A lone tyrosine is the only aromatic residue at this site on the C-terminal domain of the microcin J25-processing protein McjB, from Gammaproteobacteria. Aspartates, methionines and other residues on nearby helices and loops make up the rest, and the binder is a nanobody.

Target sequence: MINEEWFSELETVLFVLEGCQVDCDGMTYLVSHLLKQANVEHCCMFGYVTEKSSGDVVTPHCWITLPGDYIVDLRLRMWLGDFDHIPHGVFKSSCTPDIVYEGKGLRDSNLDVDTLDMMSDGRLSHVKVPSLFY

Starting nanobody, the first baseline: QVQLQESGGGLVQPGGSLRLSCAASGSIFSIGLMGWYRQVPGKERELVATISRSGYTKFADSARGRFTISRGNAKNTVYLQMNNLKPEDTAVYYCWSLEFGGGIRQTWGQGTQVTVSS

Computed backbone of the complex, before any changes:
């Protein structure tokens, strides 16, 4: 069972990657690599995001889904603005009903660990996903 | 969409030096990484060195201390300075680039021969 504390801890460690010069797809592959290292079930997604209140659509967009209806997205505010009502980090999709994610799963990127480290300017080695188990 | 053109290969004696250049052209705005791989006939391509847009570098163990990599982002050109060359450095050297933003895409150059022999 994954609790809310684990998702908060995950968000904290993933913020180490915020400064990377990657767009949503690069960020998705960096985070996916870290989750795979920790044996955390997830899906990389490709599609679009709609803000219902404004009608604004961000496309194309990439993100991660986690168990429990959680989403990882560190790049949506780049397009919709840096506002509190635009989600950022690790969040439960039911807590942001105005923001609708629609997409399909991506296949693995085949990027090796050295390439991923280069994409993060060496930040990748400083991130440890919290353990799901004792 | 991205094209890579290598230059600077050739024949050199052991202990000599060569400088390889690679110029990127075409739709180059999303190139984040550039670098060099090399291939000996009958073997797989292997990493030699890479460099990010910000100047962060990584080298294969065999190249560390002997090779340096630099990047002219305004020209989208990458250089590999190879010093103290050894016969085992003989290979075809390929320029490589990685785009990201709207999809991950690799591009390879045609290759330039480096031969180290007396």
């Amino acid at each position: 069972m994954i609790n809310e504390e684990w998702f908060s801890e995950l968000e904290t460690v993933l913020f180490v990657l915020e400064g990377c010069q990657v767009d949503c797809d690069g960020m998705t592959y960096l985070v996916s690599h870290l989750l795979k290292q920790a044996n955390v079930e997830h899906c990389c997604m490709f599609g679009y995001v709609t803000e219902k209140s404004s009608g604004d659509v961000v496309t194309p967009h990439c993100w991660i889904t986690l168990p429990g209806d959680y989403i990882v997205d560190l790049r949506l505010r780049m397009w919709l603005g840096d506002f509190d009502h635009i989600p950022h980090g690790v969040f439960k999709s039911s807590c942001t009903p105005d923001i609708v994610y629609e997409g399909k799963g991506l296949r693995d990127s085949n990027l090796d660990v050295d390439t991923l480290d280069m994409m993060s300017d060496g930040r990748l080695s400083h991130v440890k996903v919290p353990s799901l188990f004792y | 969409q991205v094209q890579l053109q290598e230059s600077g290969g050739g024949l050199v004696q052991p202990g000599g030096s060569l400088r390889l250049s690679c110029a990127a052209s075409g739709s180059i705005f999303s190139i984040g990484l550039m670098g060099w791989y090399r291939q000996v006939p009958g073997k797989e391509r292997e990493l030699v060195a890479t460099i990010s847009r910000s100047g962060y570098t990584k080298f294969a163990d065999s190249a560390r201390g002997r090779f340096t990599i630099s990047r002219g982002n305004a020209k989208n050109t990458v250089y590999l300075q190879m010093n103290n060359l050894k016969p085992e450095d003989t290979a075809v050297y390929y320029c490589w680039s990685l785009e990201f933003g709207g999809g991950i895409r690799q591009t390879w150059g045609q290759g330039t021969q480096v031969t180290v022999s007396s």

Both chains are numbered sequentially, without an antibody numbering scheme. All structures and binding outcomes here are computed estimates, and none has been measured. Mutations always belong to the binder.

## Mutant 1

Where does Gly32→Tyr/Phe100→Met/Ile104→Pro stand relative to the baseline in binding the target?

Prediction: Far ahead. The starting nanobody has no reliable modelled position on the target, but this mutant does. Its Tyr32, in CDR1, lies against target Val22, Asp25, Gly26 and Met119, hydrogen bonding to Asp25 and the backbones of Asp23 and Gly26. In CDR3, Met100 touches target Asp25, Tyr29, Leu111 and Met119, while Pro104 rests on Ser109 and Leu111.

Tyrosine plausibly suits a spot that is both greasy and polar, though this comparison cannot divide the credit. All three mutations enter the baseline.

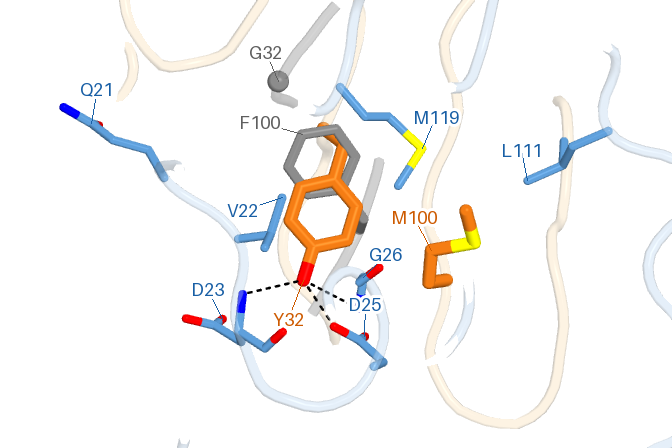
Gly32→Tyr and Phe100→Met near target Asp25, Leu111 and Met119, with old side chains gray, new ones orange and target residues blue. Throughout, dashed lines are the polar contacts of just the one model drawn; the description keeps to bonds found in a majority of the models.

## Mutant 2

Does Tyr32→Arg enhance binding?

Prediction: No, it greatly reduces it. Tyrosine's packing and hydrogen bonds give way to a complex that cannot be modelled with confidence. Arginine might seem a natural partner for target Asp23 and Asp25, but charge apparently cannot replace a ring fitted against Val22, Gly26 and Met119. Tyr32 stays.

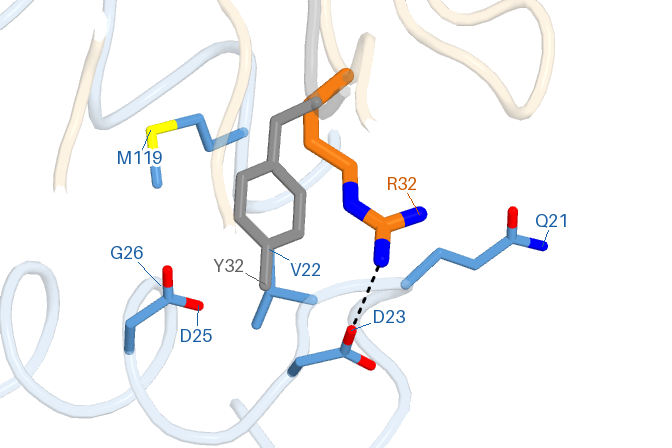
Tyr32→Arg among target Val22, Asp23, Asp25, Gly26 and Met119.

## Mutant 3

How does Ser30→Gly change affinity?

Prediction: It probably leaves it about the same. Ser30 in CDR1 hydrogen bonds to target Asp23, whereas glycine makes no lasting contact. That bond seems dispensable, perhaps because water can take its place. The baseline is unchanged.

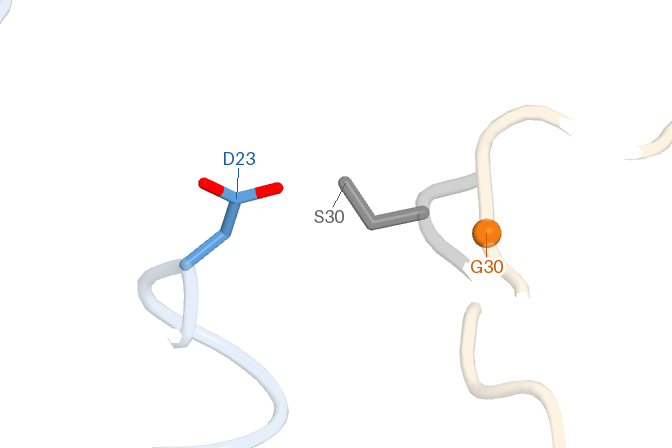
Ser30→Gly beside target Asp23.

## Mutant 4

Does Ser30→Arg weaken or strengthen the association?

Prediction: Neither. The bond to target Asp23 disappears again, and arginine finds no stable partner. Binder Tyr32 also loses its packing on target Asp25 and its bond to Gly26, and binder Met100 leaves target Leu111, all without evident cost. Position 30 looks tolerant, and serine remains.

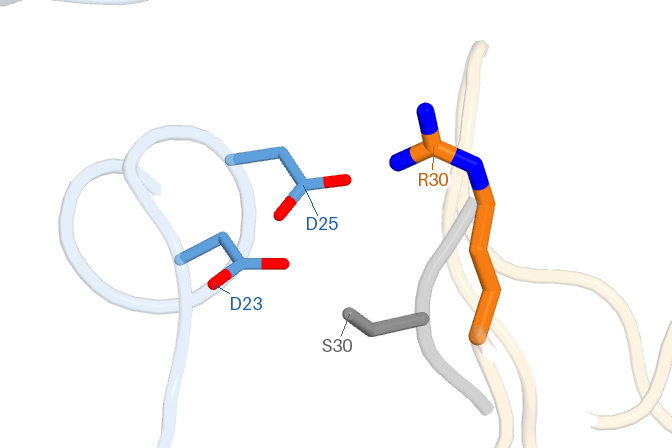
Ser30→Arg with target Asp23 and Asp25.

## Mutant 5

True or false: Leu98→Ile would favor binding.

Prediction: False; binding would be essentially unaffected. Leu98 in CDR3 sits against target Leu111 and Met119, while isoleucine only grazes Leu111 and Thr115. A similarly hydrophobic side chain seems sufficient despite the looser fit. The baseline keeps leucine.

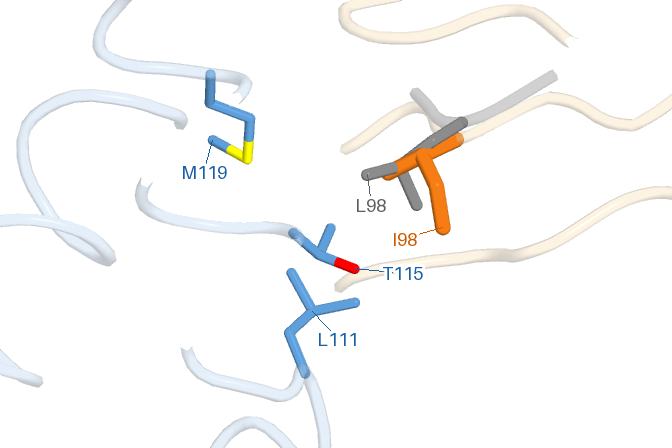
Leu98→Ile near target Leu111, Thr115 and Met119.

## Mutant 6

What is the binding outcome of Tyr56→Trp?

Prediction: Little or no change. Either ring at this CDR2 position covers target Met118, Asp121 and Gly122, although binder Arg53 stops packing against target Gln21 in the mutant. The larger ring reaches no new partner, which may explain why it adds nothing. Tyr56 is retained.

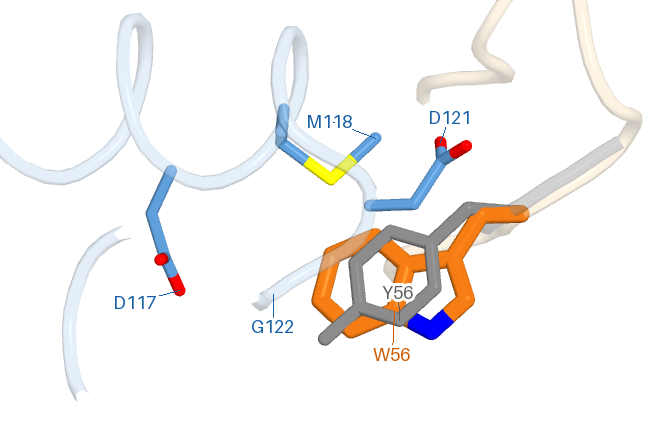
Tyr56→Trp over target Met118, Asp121 and Gly122.

## Mutant 7

Where does Ser54→Ile stand against the baseline?

Prediction: Behind it. Ser54 in CDR2 touches target Gln21 and hydrogen bonds to Asp121. Isoleucine touches both but cannot form that bond, and neighboring binder Arg53 loses its packing on target Gln21 and its salt bridge to Asp23. A bulky nonpolar group probably disrupts this polar network, so serine stays.

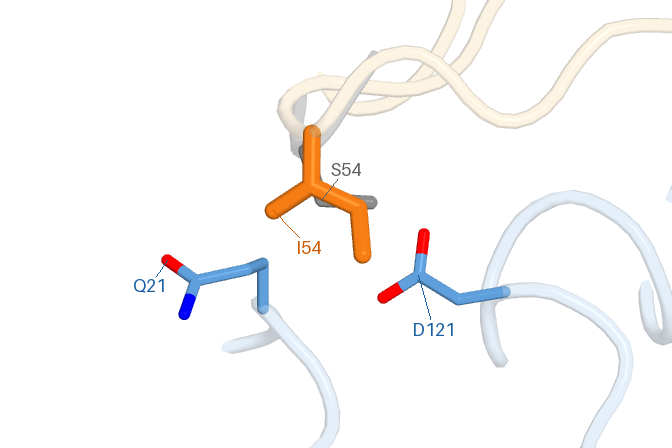
Ser54→Ile with target Gln21 and Asp121.

## Mutant 8

Does Leu33→Tyr enhance binding?

Prediction: No, it reduces binding sharply. Leu33 in CDR1 nestles against target Met118 and Met119, and with tyrosine there is no dependable docked arrangement. The long, rigid side chain may not fit against this helix. The mutation is dropped.

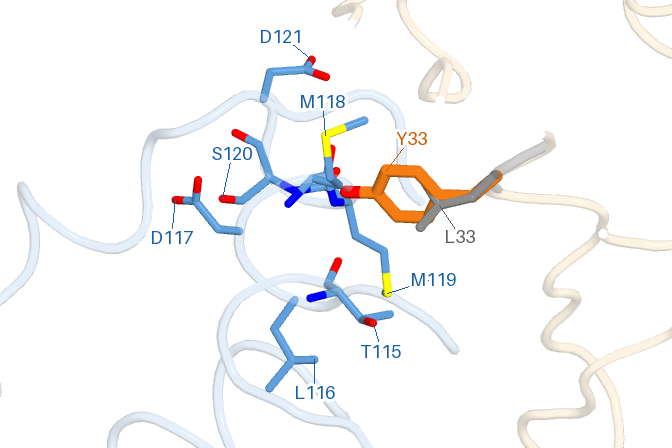
Leu33→Tyr laid onto the baseline pose, near target Thr115, Met118 and Met119.

## Mutant 9

What does Gly103→Ser do to affinity?

Prediction: It probably makes no real difference. Both residues merely brush target Tyr29, suggesting that this CDR3 position is peripheral and has room for a small side chain. Glycine remains.

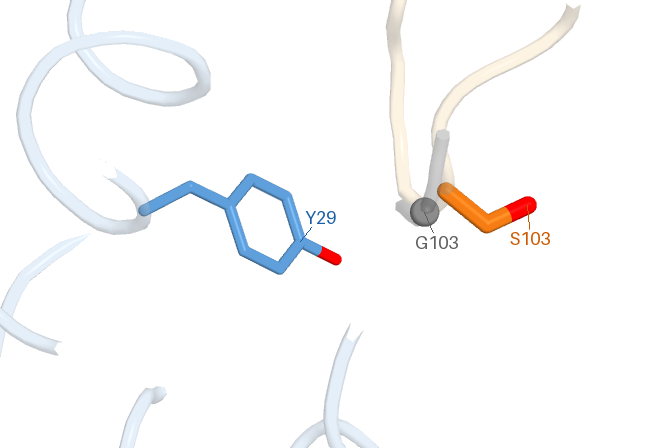
Gly103→Ser beside target Tyr29.

## Mutant 10

Does Phe29→Leu/Tyr32→Met/Arg53→Ile weaken or strengthen the association?

Prediction: It weakens it. Binder Phe29 in CDR1 skims target Asp25 and Pro60, while leucine holds no contact. Met32 keeps only target Val22, with none of tyrosine's hydrogen bonds. Ile53 still touches target Gln21 but lacks arginine's bond to that backbone and its salt bridge to Asp23. The binder's Ser30 also releases target Asp23, and its Met100 releases Leu111.

The missing polar contacts are a likely cause, but no single mutation can be blamed. None is kept.

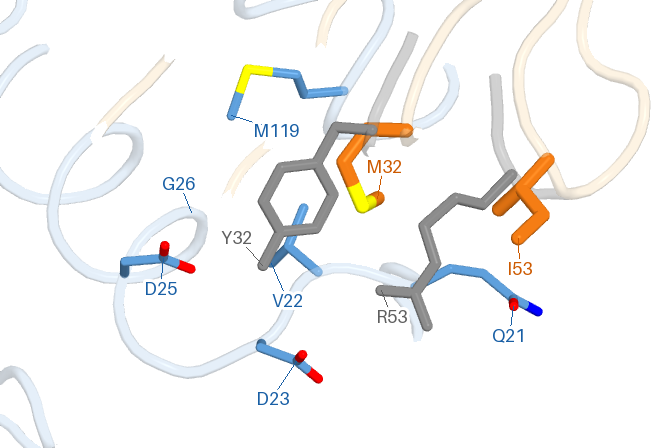
Tyr32→Met and Arg53→Ile near target Gln21, Val22, Asp23 and Asp25.

## Mutant 11

True or false: Tyr32→Phe/Arg53→Lys/Ser54→Asp would favor binding.

Prediction: False; it would strongly disfavor binding, and no trustworthy complex emerges. Phenylalanine lacks the hydroxyl of Tyr32, lysine has fewer hydrogen-bond donors than Arg53, and Asp54 would put negative charge where serine bonds to target Asp121. Any of these could contribute. The baseline stands.

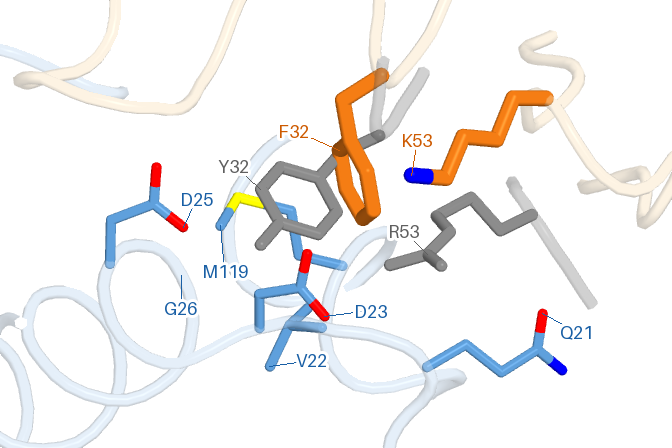
Tyr32→Phe and Arg53→Lys with target Gln21, Asp23, Asp25 and Gly26.

## Mutant 12

How would you characterize the outcome of Phe29→Tyr?

Prediction: Improved binding. Phenylalanine's faint contacts with target Asp25 and Pro60 vanish, and the new tyrosine makes no persistent ones. Binder Ser30 also loses its bond to target Asp23, Tyr32 its packing on Asp25, and Met100 its contact with Leu111. The contacts do not explain the gain. Binder Tyr29 joins the baseline.

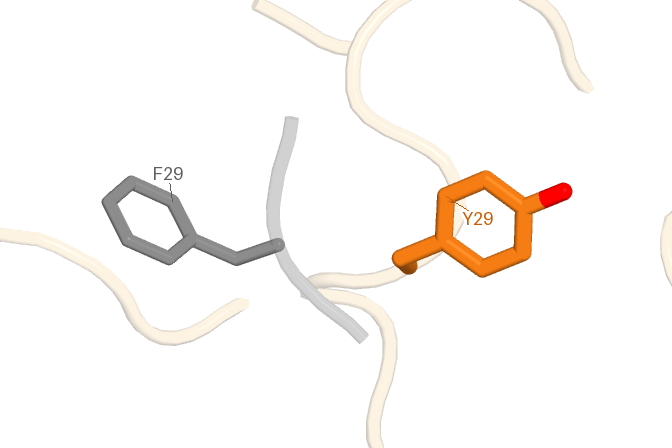
Phe29→Tyr with the previous binder laid onto the new pose and no target residue close enough to draw.

## Mutant 13

Where does Arg53→Phe/Tyr56→Asn/Lys58→Trp stand relative to the baseline?

Prediction: Far behind, with no credible placement on the target. In the baseline, these CDR2 residues supply salt bridges to target Asp23 and Asp114, a bond to the Gln21 backbone, and packing on Gln21, Met118, Asp121 and Gly122. Removing two positive charges and the ring at 56 probably costs too much on this acidic surface, though the effects cannot be separated. All three are discarded.

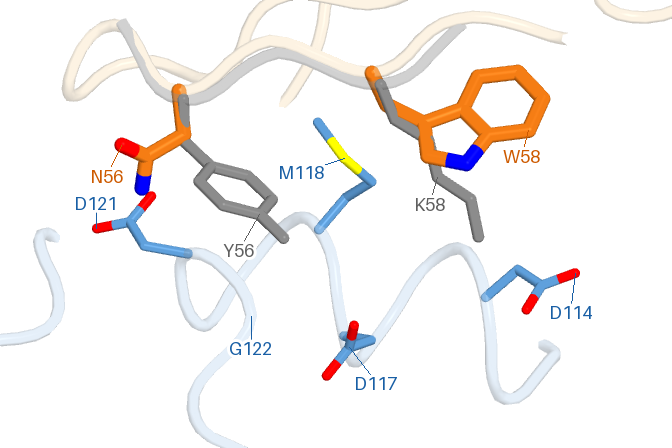
Tyr56→Asn and Lys58→Trp laid onto the baseline pose, near target Asp114, Met118 and Asp121.

## Mutant 14

Does Tyr32→Gly enhance binding?

Prediction: No, binding drops steeply and the modelled pose becomes unreliable. Glycine has no side chain to cover target Val22, Gly26 and Met119 or to bond with Asp25 and the Asp23 backbone. This reversal isolates one mutation from the first mutant and shows that the modelled interface depends on Tyr32, which is kept.

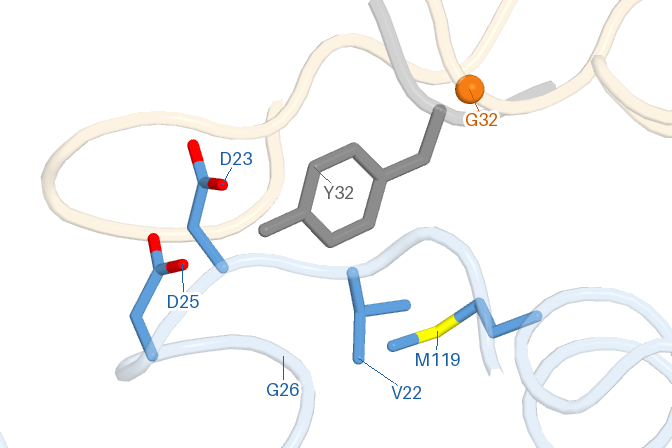
Tyr32→Gly among target Val22, Asp23, Asp25, Gly26 and Met119.

## Mutant 15

How does Leu33→Ser change affinity?

Prediction: It probably lowers it a great deal. Leucine's packing on target Met118 and Met119 is not replaced by any convincing arrangement. With both small, polar serine and large tyrosine faring badly, the methionines appear to need a medium-sized hydrophobic partner. Leu33 stays.

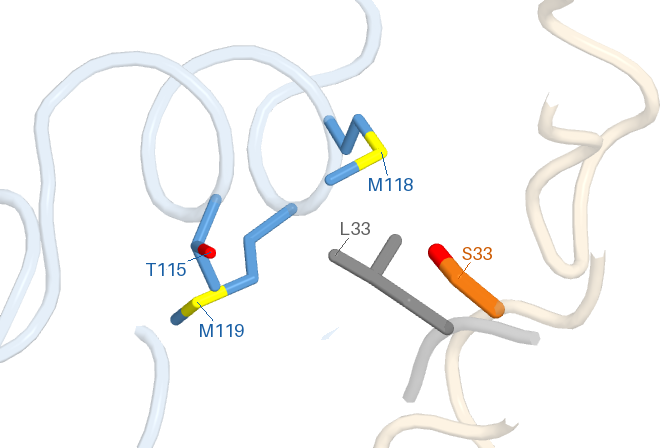
Leu33→Ser facing target Thr115, Met118 and Met119.

## Mutant 16

Does Thr57→Ser weaken or strengthen the association?

Prediction: It strengthens it. Both side chains at this CDR2 position make only glancing contact with target Met118, but adjacent binder Lys58 switches its salt bridge from target Asp114 to Asp117. Losing a methyl group may let the strand settle differently, although an exchanged bridge does not clearly account for the gain. Ser57 enters the baseline.

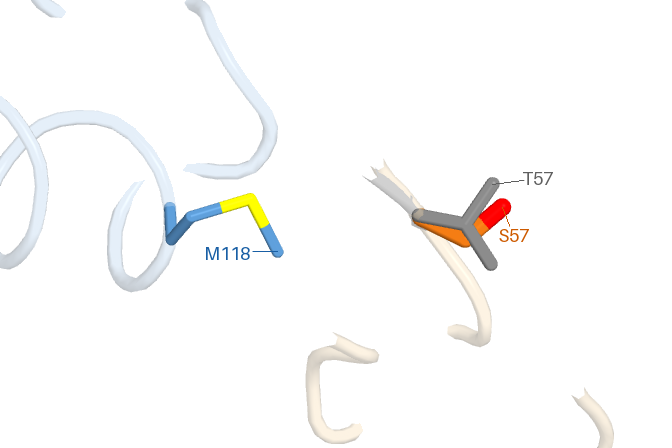
Thr57→Ser beside target Met118.

## What the target asks of a binder

The best design is Mutant 16, carrying Phe29→Tyr/Gly32→Tyr/Thr57→Ser/Phe100→Met/Ile104→Pro. It has a confidently modelled interface and is predicted to bind far better than the start.

Final sequence: QVQLQESGGGLVQPGGSLRLSCAASGSIYSIYLMGWYRQVPGKERELVATISRSGYSKFADSARGRFTISRGNAKNTVYLQMNNLKPEDTAVYYCWSLEMGGGPRQTWGQGTQVTVSS

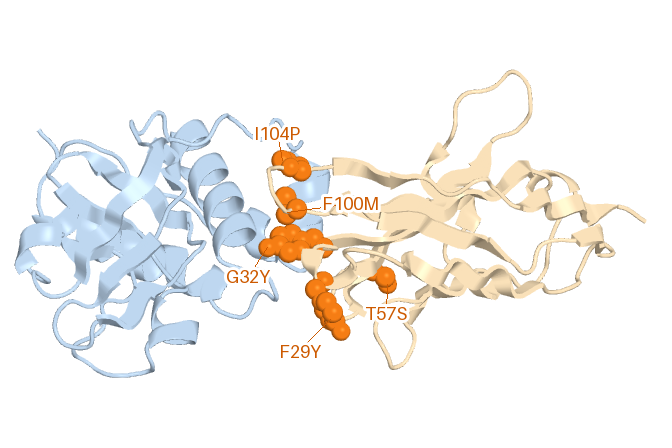
The final complex, with the target pale blue, the binder pale orange and side chains that differ from the start as orange spheres.

The predictions favor two CDR1 anchors. Binder Tyr32 combines packing on target Val22, Gly26 and Met119 with hydrogen bonds to Asp25 and nearby backbone. Binder Leu33 provides a moderate hydrophobic side chain for target Thr115, Met118 and Met119. In CDR3, nonpolar Leu98, Met100 and Pro104 together cover target Tyr29, Leu111 and Met119.

In CDR2, the models favor polar partners for the target's acids: binder Arg53 for Asp23, Lys58 for Asp117, and the small hydroxyls of Ser52 and Ser54 for Asp121. An aromatic ring at binder position 56 covers target Met118. Binder Tyr29 and Ser57 help for unclear reasons, while positions 30 and 103 tolerate the substitutions tried.

The predictions argue against replacing binder Tyr32, making position 33 much larger or small and polar, putting a bulky hydrophobe at 54, or stripping CDR2 of its charges and aromatic ring together.